# Fitting a minibinder to shikimate kinase

The site considered here, on shikimate kinase from a Planctomycetales bacterium, poses a problem of mixed chemistry. Its largely helical surface sets hydrophobic side chains among glutamates and arginines. Covering hydrophobic groups is generally favorable, but taking water away from a charge is costly unless a polar partner replaces it.

Target sequence: MHLYLMGYRGSGKSSVGRMLAHQLDRPLVDTDEAIEKAAKQSISQIFATEGEAGFRDREQVAIATVAAIREPCVIALGGGAILRPANRQAIRQSGHVVWLQGSPEYLFARIQGDATTAARRPNLSPGGGYSEVVEILAVREPLYRQLAEKTIATDPKTPDEIAAEIAAWVNSKL

Starting minibinder, 63 residues long: MIERLKELIEEFKESSDEELRAIIEALKERKEERSKGKPGFFSEEELQELIDVFREILARRKR

A model of the two together, with the target as the first chain:
Amino acid sequence: MHLYLMGYRGSGKSSVGRMLAHQLDRPLVDTDEAIEKAAKQSISQIFATEGEAGFRDREQVAIATVAAIREPCVIALGGGAILRPANRQAIRQSGHVVWLQGSPEYLFARIQGDATTAARRPNLSPGGGYSEVVEILAVREPLYRQLAEKTIATDPKTPDEIAAEIAAWVNSKL
Amino acid sequence: MIERLKELIEEFKESSDEELRAIIEALKERKEERSKGKPGFFSEEELQELIDVFREILARRKR
């Protein structure tokens, strides 16, 4: 069974994922990186040439591929990876899901501090900012809540603290 | 803004009935805040449009 980390942009999936993979002695797979490697293109290039629909099609293929890996992995999910029902089903059937929950204030601050996020994923609206995070997060939260088996509040925890909580939770299921 | 509404519709239109009902409730809460004068990213009218779209999707599934 895989261990999936999901959450909105800025929730720390990659950092926590790396630490958790190390602690559990499991491979780390980042679905956005898997998409880029398979396409031999950046996510920005995929959006430019194929649009969001093309990216979501590739994302669905990547998630199905990752879900089929026999070796238990830690999977860092792209921010929109859980939006299609087929992806949620593949994830549910192949692993445990942890939601890295953050307040809008916390998430927005991290998005602003991460210069690579804008270049990689071009989908914060110009002029949207904080109020956009609040509203989009509110609409997405029902999906996160229904998919998650474990929710970790990330404010103001370090990635180490979050990874330790998840590792303890995973070990308790044994 | 019109693009953002279309994006949200695309994100959720294929969600299950249970998921759509939860999303509609979240949108209604945001709309109530707007009607009380709390500012936000979407207007009251835009929130109502999203609610109406998702309600129609649910209604069509029962036909």

All structures and effects on binding are computed predictions, not measurements. Each mutant is compared with its parent, the best design up to that point. Residues belong to the binder unless assigned to the target.

## Arginine in place of Glu18, leucine in place of Phe41

Do these substitutions undermine the parent's prospects against the target?

Result: Yes, predicted binding is weaker. Neither design can be placed reliably on the target, so contacts cannot explain the effect of reversing a charge in helix 2 and removing a ring from a loop. The starting design remains the parent.

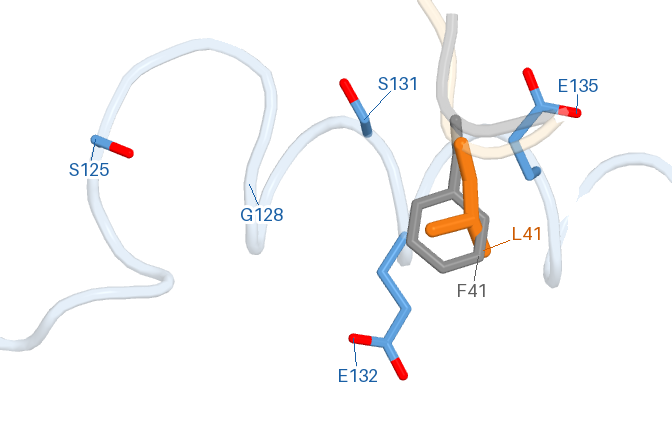
Leucine (new, orange) in place of Phe41 (old, gray), with target residues in blue, including Ser131, Glu132 and Glu135. Each close-up shows one of several predicted models, with close polar atoms joined by dashes; the discussion ignores those that don't recur across predictions.

## Arginine in place of Glu7, leucine in place of Ala22

With this pair, would you expect a stronger or weaker binder?

Result: Stronger, by prediction, and a credible binding position emerges. Arg7 in helix 1 forms a salt bridge with the target's Glu132, while Leu22 in helix 2 rests against the target's Pro142 and Gln146. Either the complementary charge or the larger hydrophobic side chain could be responsible. Both are carried forward.

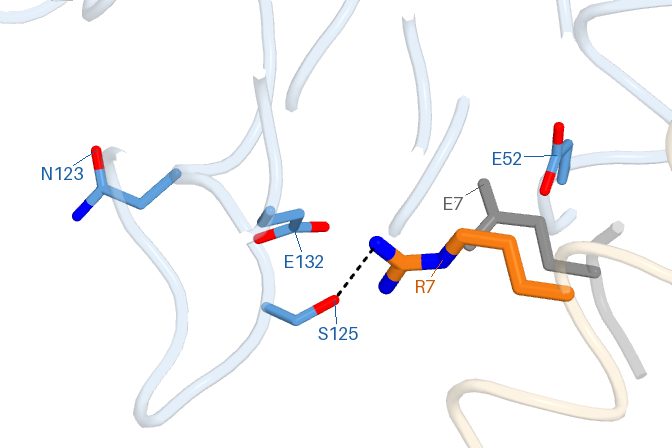
Arginine in place of Glu7, with the target's Glu52, Asn123, Ser125 and Glu132.

## Asparagine in place of Ser15, phenylalanine in place of Arg30, tyrosine in place of Phe41

Is this combination beneficial, detrimental or neutral?

Result: Neutral, with predicted binding about the same. Loop residue Ser15 only grazes the target's Pro85 and Arg88, whereas asparagine hydrogen-bonds to that arginine and to the backbone of the target's Leu83. Tyr41 adds a backbone hydrogen bond to the target's Ser131 and exchanges contact with the target's Gly128 for Ile136.

In helix 2, Phe30 trades a salt bridge with the target's Glu135 for packing against that residue and nearby Ala138. Ile23 reaches the target's Val139, but Glu18 and Leu22 release the target's Gln146. Gains and losses may cancel, and the parent stays.

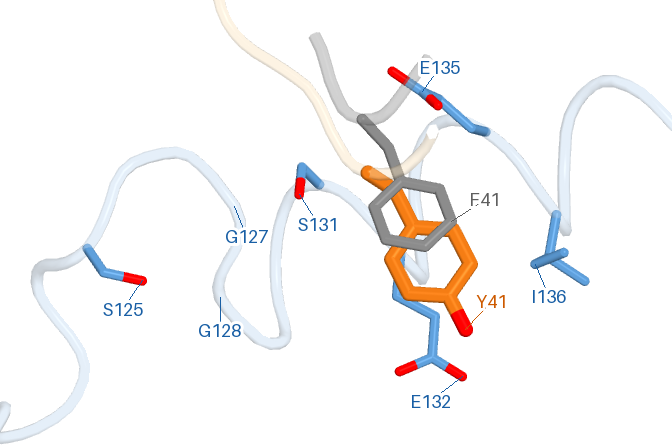
Tyrosine in place of Phe41, with target residues including Ser131, Glu132, Glu135 and Ile136.

## Arginine in place of Glu10, asparagine in place of Ser15, tyrosine in place of Phe41, isoleucine in place of Leu58

True or false: these substitutions make a weaker predicted binder.

Result: False, predicted binding is far stronger. Asn15 lies against the target's Pro85 and hydrogen-bonds to its Arg88. Like the phenylalanine before it, Tyr41 covers the target's Ser131, Glu132 and Glu135 and makes a backbone hydrogen bond to the last. Arg7 now meets the target's Glu52 and Ile23 its Val139, although Glu33 approaches the like-charged target Glu135, and Glu18 and Leu22 again leave the target's Gln146.

Neither Arg10 in helix 1 nor Ile58 in helix 3 touches the target consistently. The advantage over the previous mutant could come from either, or from retaining Arg30. All four substitutions are kept.

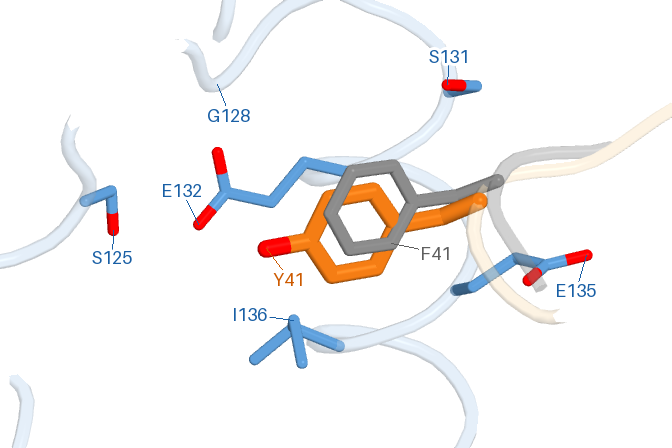
Tyrosine in place of Phe41, with target residues including Gly128, Ser131, Glu132 and Glu135.

## Phenylalanine in place of Arg30

Does this substitution, made alone, undermine what the parent does well?

Result: Yes, modelled binding weakens. Arg30 in helix 2 lies against the target's Glu135 and Ala138. Phenylalanine keeps both contacts and adds the target's Val134, while Tyr41 gains a backbone hydrogen bond to the target's Ser131 and Glu33 no longer sits close to the target's Glu135. These changes look helpful, so the cost may lie in removing a positive charge from an acidic neighborhood. The parent is retained.

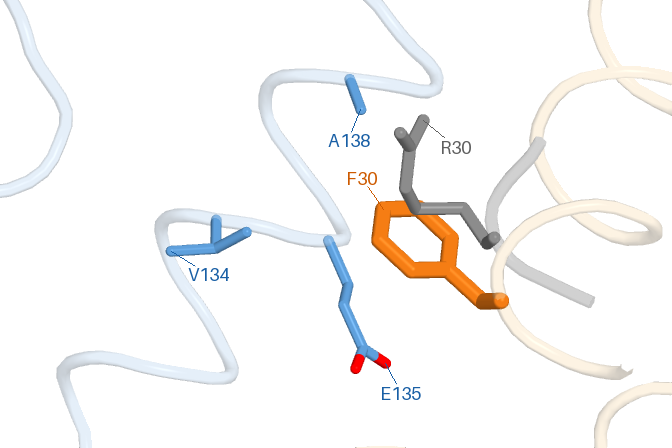
Phenylalanine in place of Arg30, with the target's Val134, Glu135 and Ala138.

## Threonine in place of Glu19

With threonine at this helix 2 position, would you expect a stronger or weaker binder?

Result: Weaker, by prediction. Glu19 forms a salt bridge with the target's Arg88 and lies along its Leu143 and Gln146. Threonine still touches the leucine and hydrogen-bonds to the glutamine, but the bridge disappears, as does the contact of Ile23 with the target's Val139. A short, neutral side chain probably cannot replace glutamate's reach and charge. Glu19 stays.

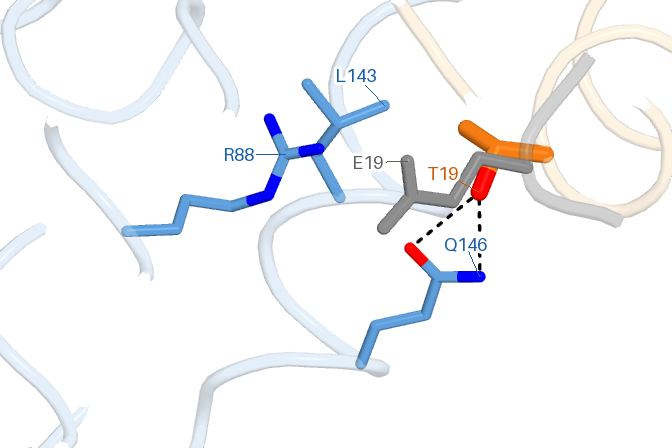
Threonine in place of Glu19, with the target's Arg88, Leu143 and Gln146.

## Leucine in place of Phe12, phenylalanine in place of Arg30, asparagine in place of Lys62

Which label fits this mutant: beneficial, detrimental or neutral?

Result: Beneficial to predicted binding. Phe12 in helix 1 presses against the target's Leu83, Val139, Arg140 and Leu143, whereas leucine only brushes the hydrophobic members of that group. Glu11 gains a salt bridge to the target's Arg56, while also nearing the like charge of its Glu52, and Glu14 meets the target's Pro85. Ile23 leaves the target's Val139, and Glu33 its Glu135.

Phe30 again adds the target's Val134, and position 62 in helix 3 has no lasting contact before or after. Since Phe30 alone is unfavorable, the smaller Leu12 may help by letting helix 1 settle differently, though no mutant isolates it. All three are carried forward.

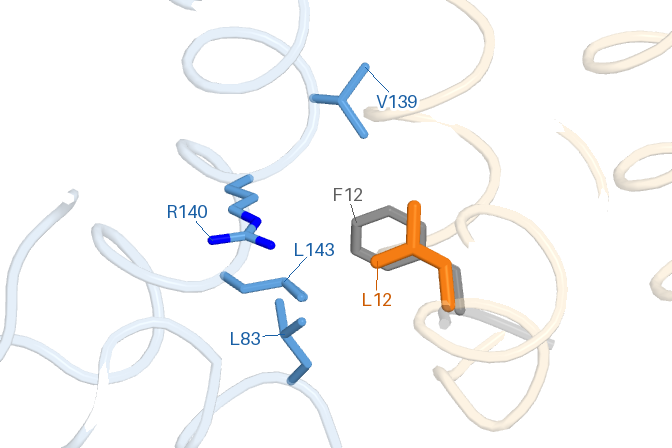
Leucine in place of Phe12, with the target's Leu83, Val139, Arg140 and Leu143.

## Proline in place of Ile2

True or false: proline near the amino terminus weakens predicted binding.

Result: False, the mutant is predicted to bind more strongly and becomes the parent. Neither residue at this loop position engages the target steadily, so contacts do not explain the gain. Proline may restrain the chain just ahead of helix 1.

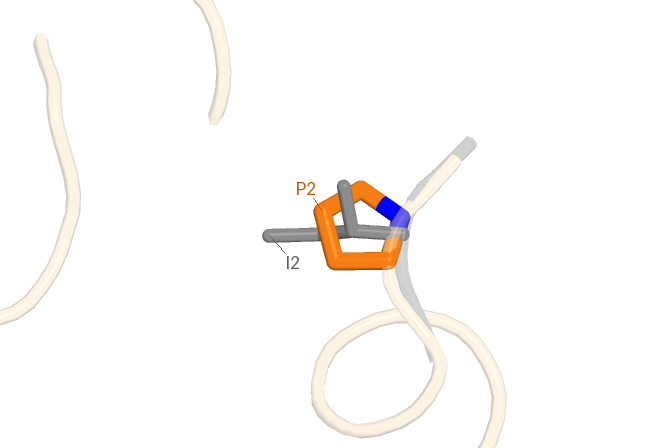
Proline in place of Ile2, with no target residue near enough to draw.

## Leucine in place of Arg7, glutamine in place of Glu11, valine in place of Tyr41, tryptophan in place of Phe42

Do these substitutions undermine the parent's interface?

Result: Yes, predicted binding is far weaker, and the mutant has no dependable placement. In the parent, Arg7 touches the target's Glu52, and Glu11 forms salt bridges with its Arg56 and Arg140. Tyr41 and Phe42 both cover the target's Ile136 and hydrogen-bond through their backbones to its Glu135. Neutralizing Glu11 and reshaping the aromatic loop are both plausible causes. None of the substitutions is kept.

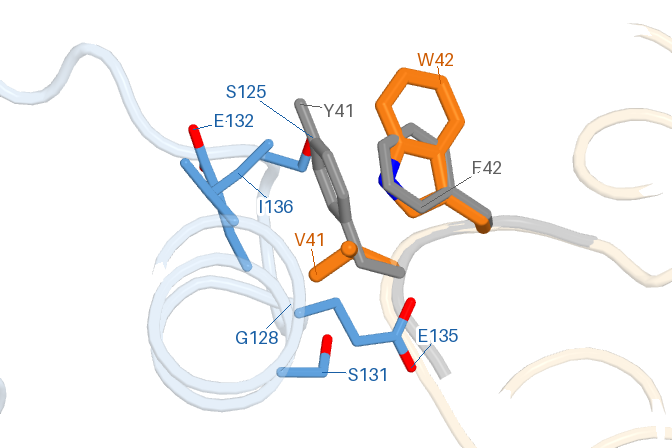
Valine in place of Tyr41 and tryptophan in place of Phe42, overlaid on the parent's pose, with target residues including Glu135 and Ile136.

## Tyrosine in place of Arg10, aspartate in place of Asn15, asparagine in place of Tyr41

Would you expect this mutant to be a stronger or weaker binder?

Result: Far weaker in the prediction, with its position on the target uncertain. In the current parent, Arg10 forms a salt bridge with the target's Glu52, which tyrosine cannot reproduce. Aspartate puts a charge where Asn15 meets the target's Arg88 and hydrophobic Leu143, and Asn41 offers much less packing surface than a ring. Any of these might contribute, and the parent stands.

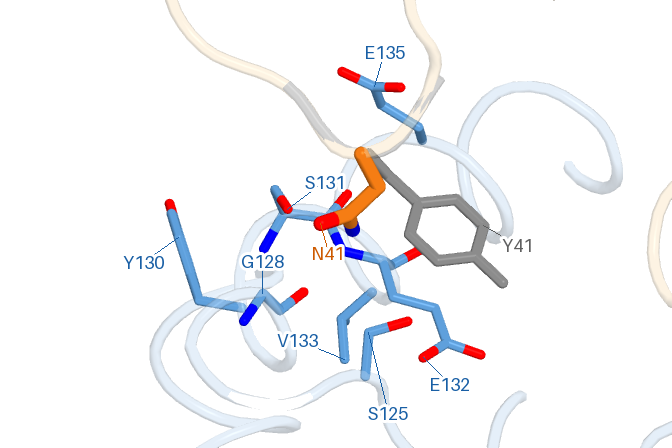
Asparagine in place of Tyr41, overlaid on the parent's pose, with target residues including Ser131, Glu132 and Glu135.

## Glutamine in place of Leu8, tyrosine in place of Arg10, tyrosine in place of Phe30, methionine in place of Tyr41

Is this set beneficial, detrimental or neutral?

Result: Severely detrimental to modelled binding, leaving no trustworthy complex. Leu8 in helix 1 lightly contacts the target's Ile136 and Val139, a hydrophobic setting that may suit glutamine poorly. The mutant also removes the charge of Arg10 and the ring of Tyr41, and adds a hydroxyl to Phe30. The effects cannot be separated, and all four substitutions are dropped.

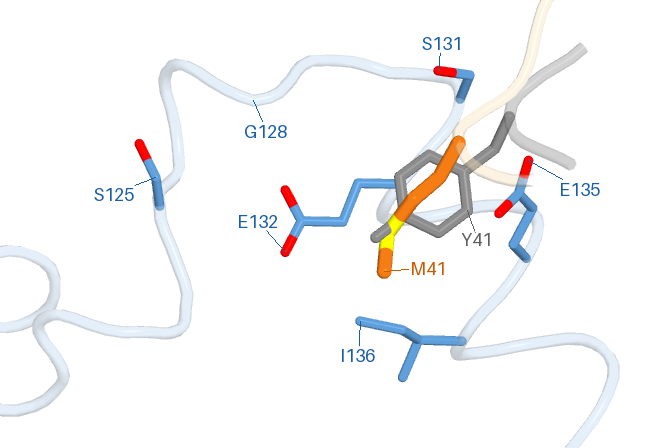
Methionine in place of Tyr41, with target residues including Ser131, Glu132, Glu135 and Ile136.

## Leucine in place of Glu11, lysine in place of Glu19, isoleucine in place of Leu22, phenylalanine in place of Tyr41

True or false: this combination weakens predicted binding.

Result: True, and greatly, with no reliable bound arrangement. The parent's Glu11 and Glu19 pair with target arginines, so making one hydrophobic and the other positive is a likely cause. Isoleucine could also alter the fit of position 22 against the target's Pro142. Phe41 seems less suspect, since an earlier parent docks with it. The parent is unchanged.

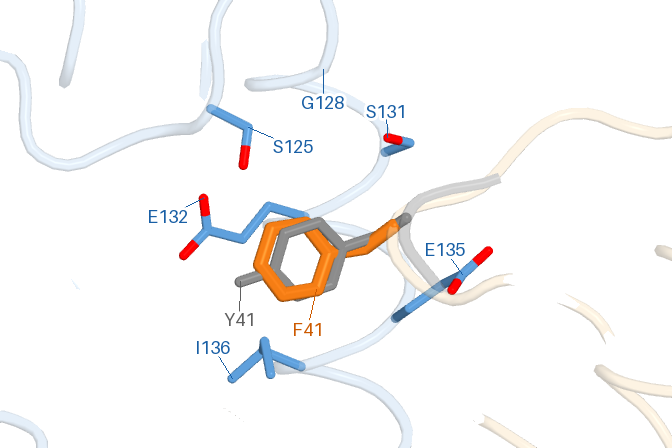
Phenylalanine in place of Tyr41, overlaid on the parent's pose, with target residues including Ser131, Glu135 and Ile136.

## Phenylalanine in place of Gly40, aspartate in place of Gln48

Does this pair undermine what the parent already achieves?

Result: Yes, computed binding falls sharply, and the mutant cannot be positioned with confidence. Gly40 skims the target's Ser131 and Glu135, while Gln48 in helix 3 makes no persistent contact. Glycine may permit a loop shape that presents Tyr41 and Phe42, although aspartate could also destabilize helix 3. Neither substitution is kept.

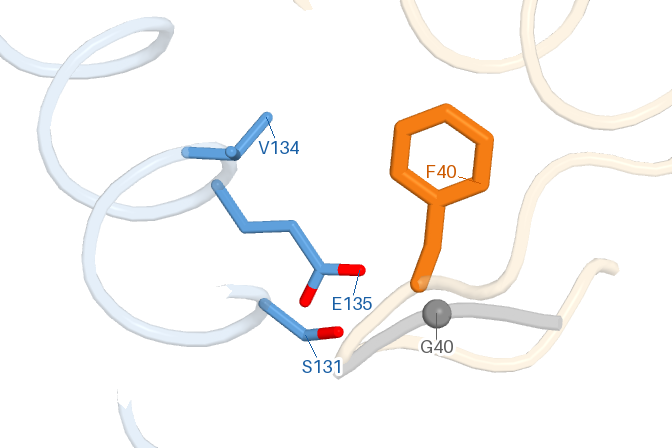
Phenylalanine in place of Gly40, with the target's Ser131, Val134 and Glu135.

## Proline in place of Leu22, valine in place of Phe42

If both substitutions are made, would you expect stronger or weaker binding?

Result: Much weaker, by prediction, and no convincing complex forms. Leu22 rests on the target's Pro142, and proline, lacking a backbone amide hydrogen, may distort helix 2 there. Valine may be too short to reproduce the packing of Phe42 against the target's Glu135 and Ile136. Both are discarded.

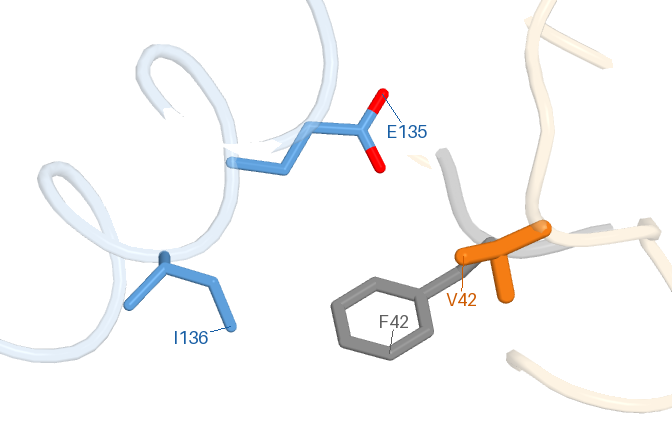
Valine in place of Phe42, overlaid on the parent's pose, with the target's Glu135 and Ile136.

## Tryptophan in place of Glu14

Which label suits tryptophan at this loop position: beneficial, detrimental or neutral?

Result: Detrimental, with a large predicted loss. Both side chains lie against the target's Pro85, so the contacts offer no explanation. Glutamate's charge may suit the nearby target arginines, or the bulky ring may strain the loop. Glu14 stays.

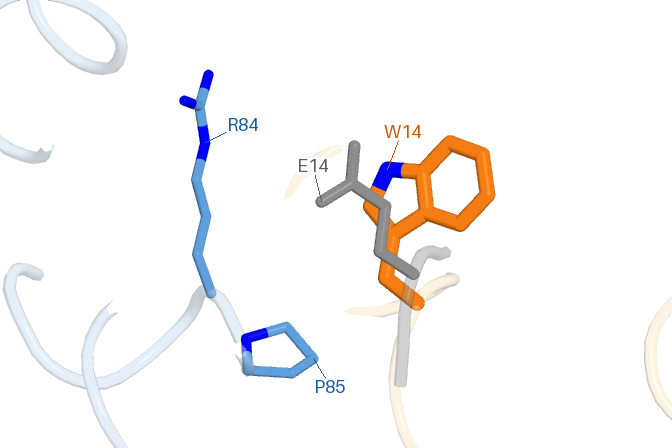
Tryptophan in place of Glu14, with the target's Arg84 and Pro85.

## Alanine in place of Leu5

True or false: shortening this helix 1 side chain weakens predicted binding.

Result: False, predicted binding strengthens. Position 5 has no sustained target contact in either form, but Leu8 and Ile23 now settle against the target's Val139, while Phe42 stops packing against its Glu135. The smaller residue may let the helices adjust around that valine. Ala5 is carried forward.

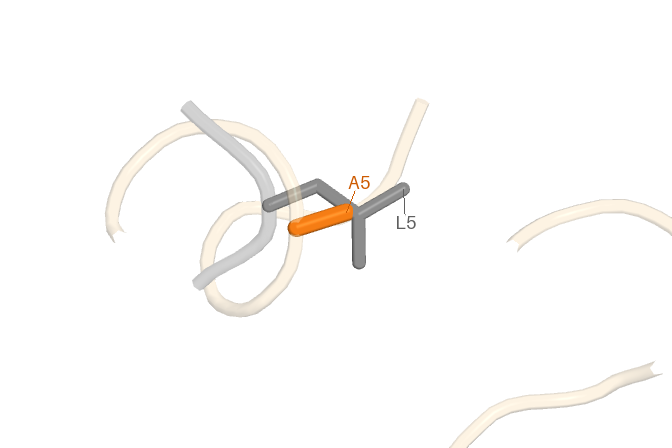
Alanine in place of Leu5, with no target residue close enough to show.

## Methionine in place of Arg7

Does methionine at position 7 undermine the parent's interface?

Result: No, predicted binding keeps pace. Arg7 both lies against the target's Glu52 and forms a salt bridge with it, while methionine preserves only the packing. The bridge therefore seems dispensable, perhaps because Arg10 pairs with the same glutamate. The parent keeps Arg7.

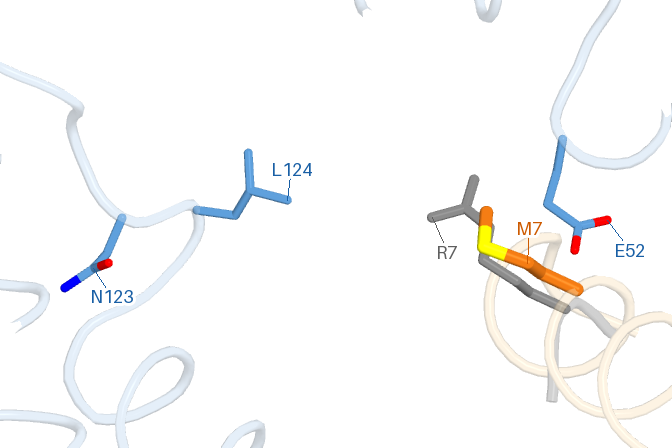
Methionine in place of Arg7, with the target's Glu52, Asn123 and Leu124.

## Tyrosine in place of Ala26

With tyrosine at this helix 2 position, would you expect a stronger or weaker binder?

Result: Far weaker, as modelled. Alanine just reaches the target's Ala138, whereas tyrosine covers the target's Ala138 and Pro142 and hydrogen-bonds to its Glu141. Glu19 gains a hydrogen bond to the target's Gln146 and Tyr41 a contact with its Gly128, but Phe30 leaves the target's Val134. Despite the added contacts, the large ring may wedge helix 2 out of its preferred fit. Ala26 stays.

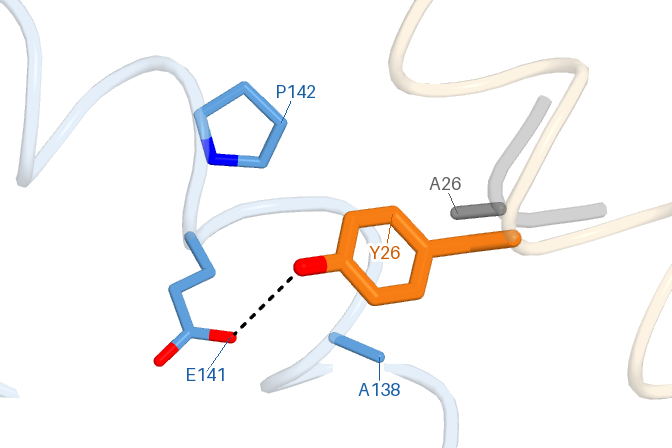
Tyrosine in place of Ala26, with the target's Ala138, Glu141 and Pro142.

## What this target wants from a binder

The best design overall is the mutant that introduces Ala5, and it is predicted to bind far better than the start, with a confidently modelled interface. It also carries Pro2, Arg7, Arg10, Leu12, Asn15, Leu22, Phe30, Tyr41, Ile58 and Asn62.

Final sequence: MPERAKRLIRELKENSDEELRLIIEALKEFKEERSKGKPGYFSEEELQELIDVFREIIARRNR

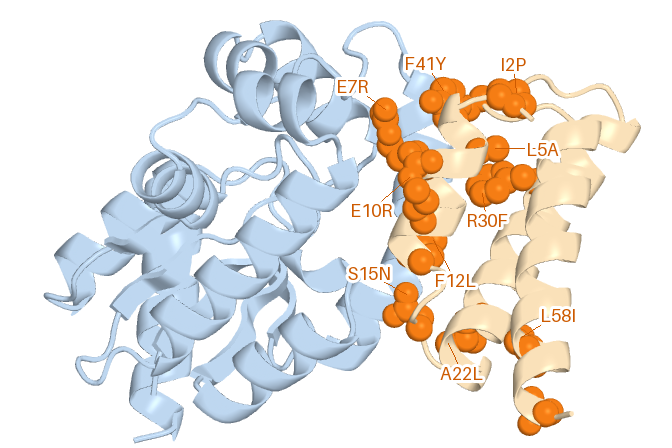
The whole final complex, with the target pale blue, the binder pale orange and side chains that differ from the start as orange spheres.

The predictions favor a hydrophobic center, with Leu8, Ile23 and Leu27 on the target's Val139 and Leu22 on its Pro142. Aromatic Tyr41 and Phe42 cover the target's Ile136 while their backbones bond to its Glu135. Phe30 packs nearby, though it is unfavorable when introduced alone.

Around this center they favor matched polar partners: Glu11 for the target's Arg56 and Arg140, Asn15 and Glu19 for its Arg88, Arg10 for its Glu52, and Arg34 for its Glu135. Position 7 accepts arginine or methionine, and Pro2 and Ala5 help without steady contact.

The predictions argue against tryptophan at 14, threonine at 19 and tyrosine at 26. With less certainty, because the substitutions come in groups, they also discourage removing the charge of Glu11, putting proline in helix 2, replacing Gly40 with a bulky residue, or stripping the rings from positions 41 and 42.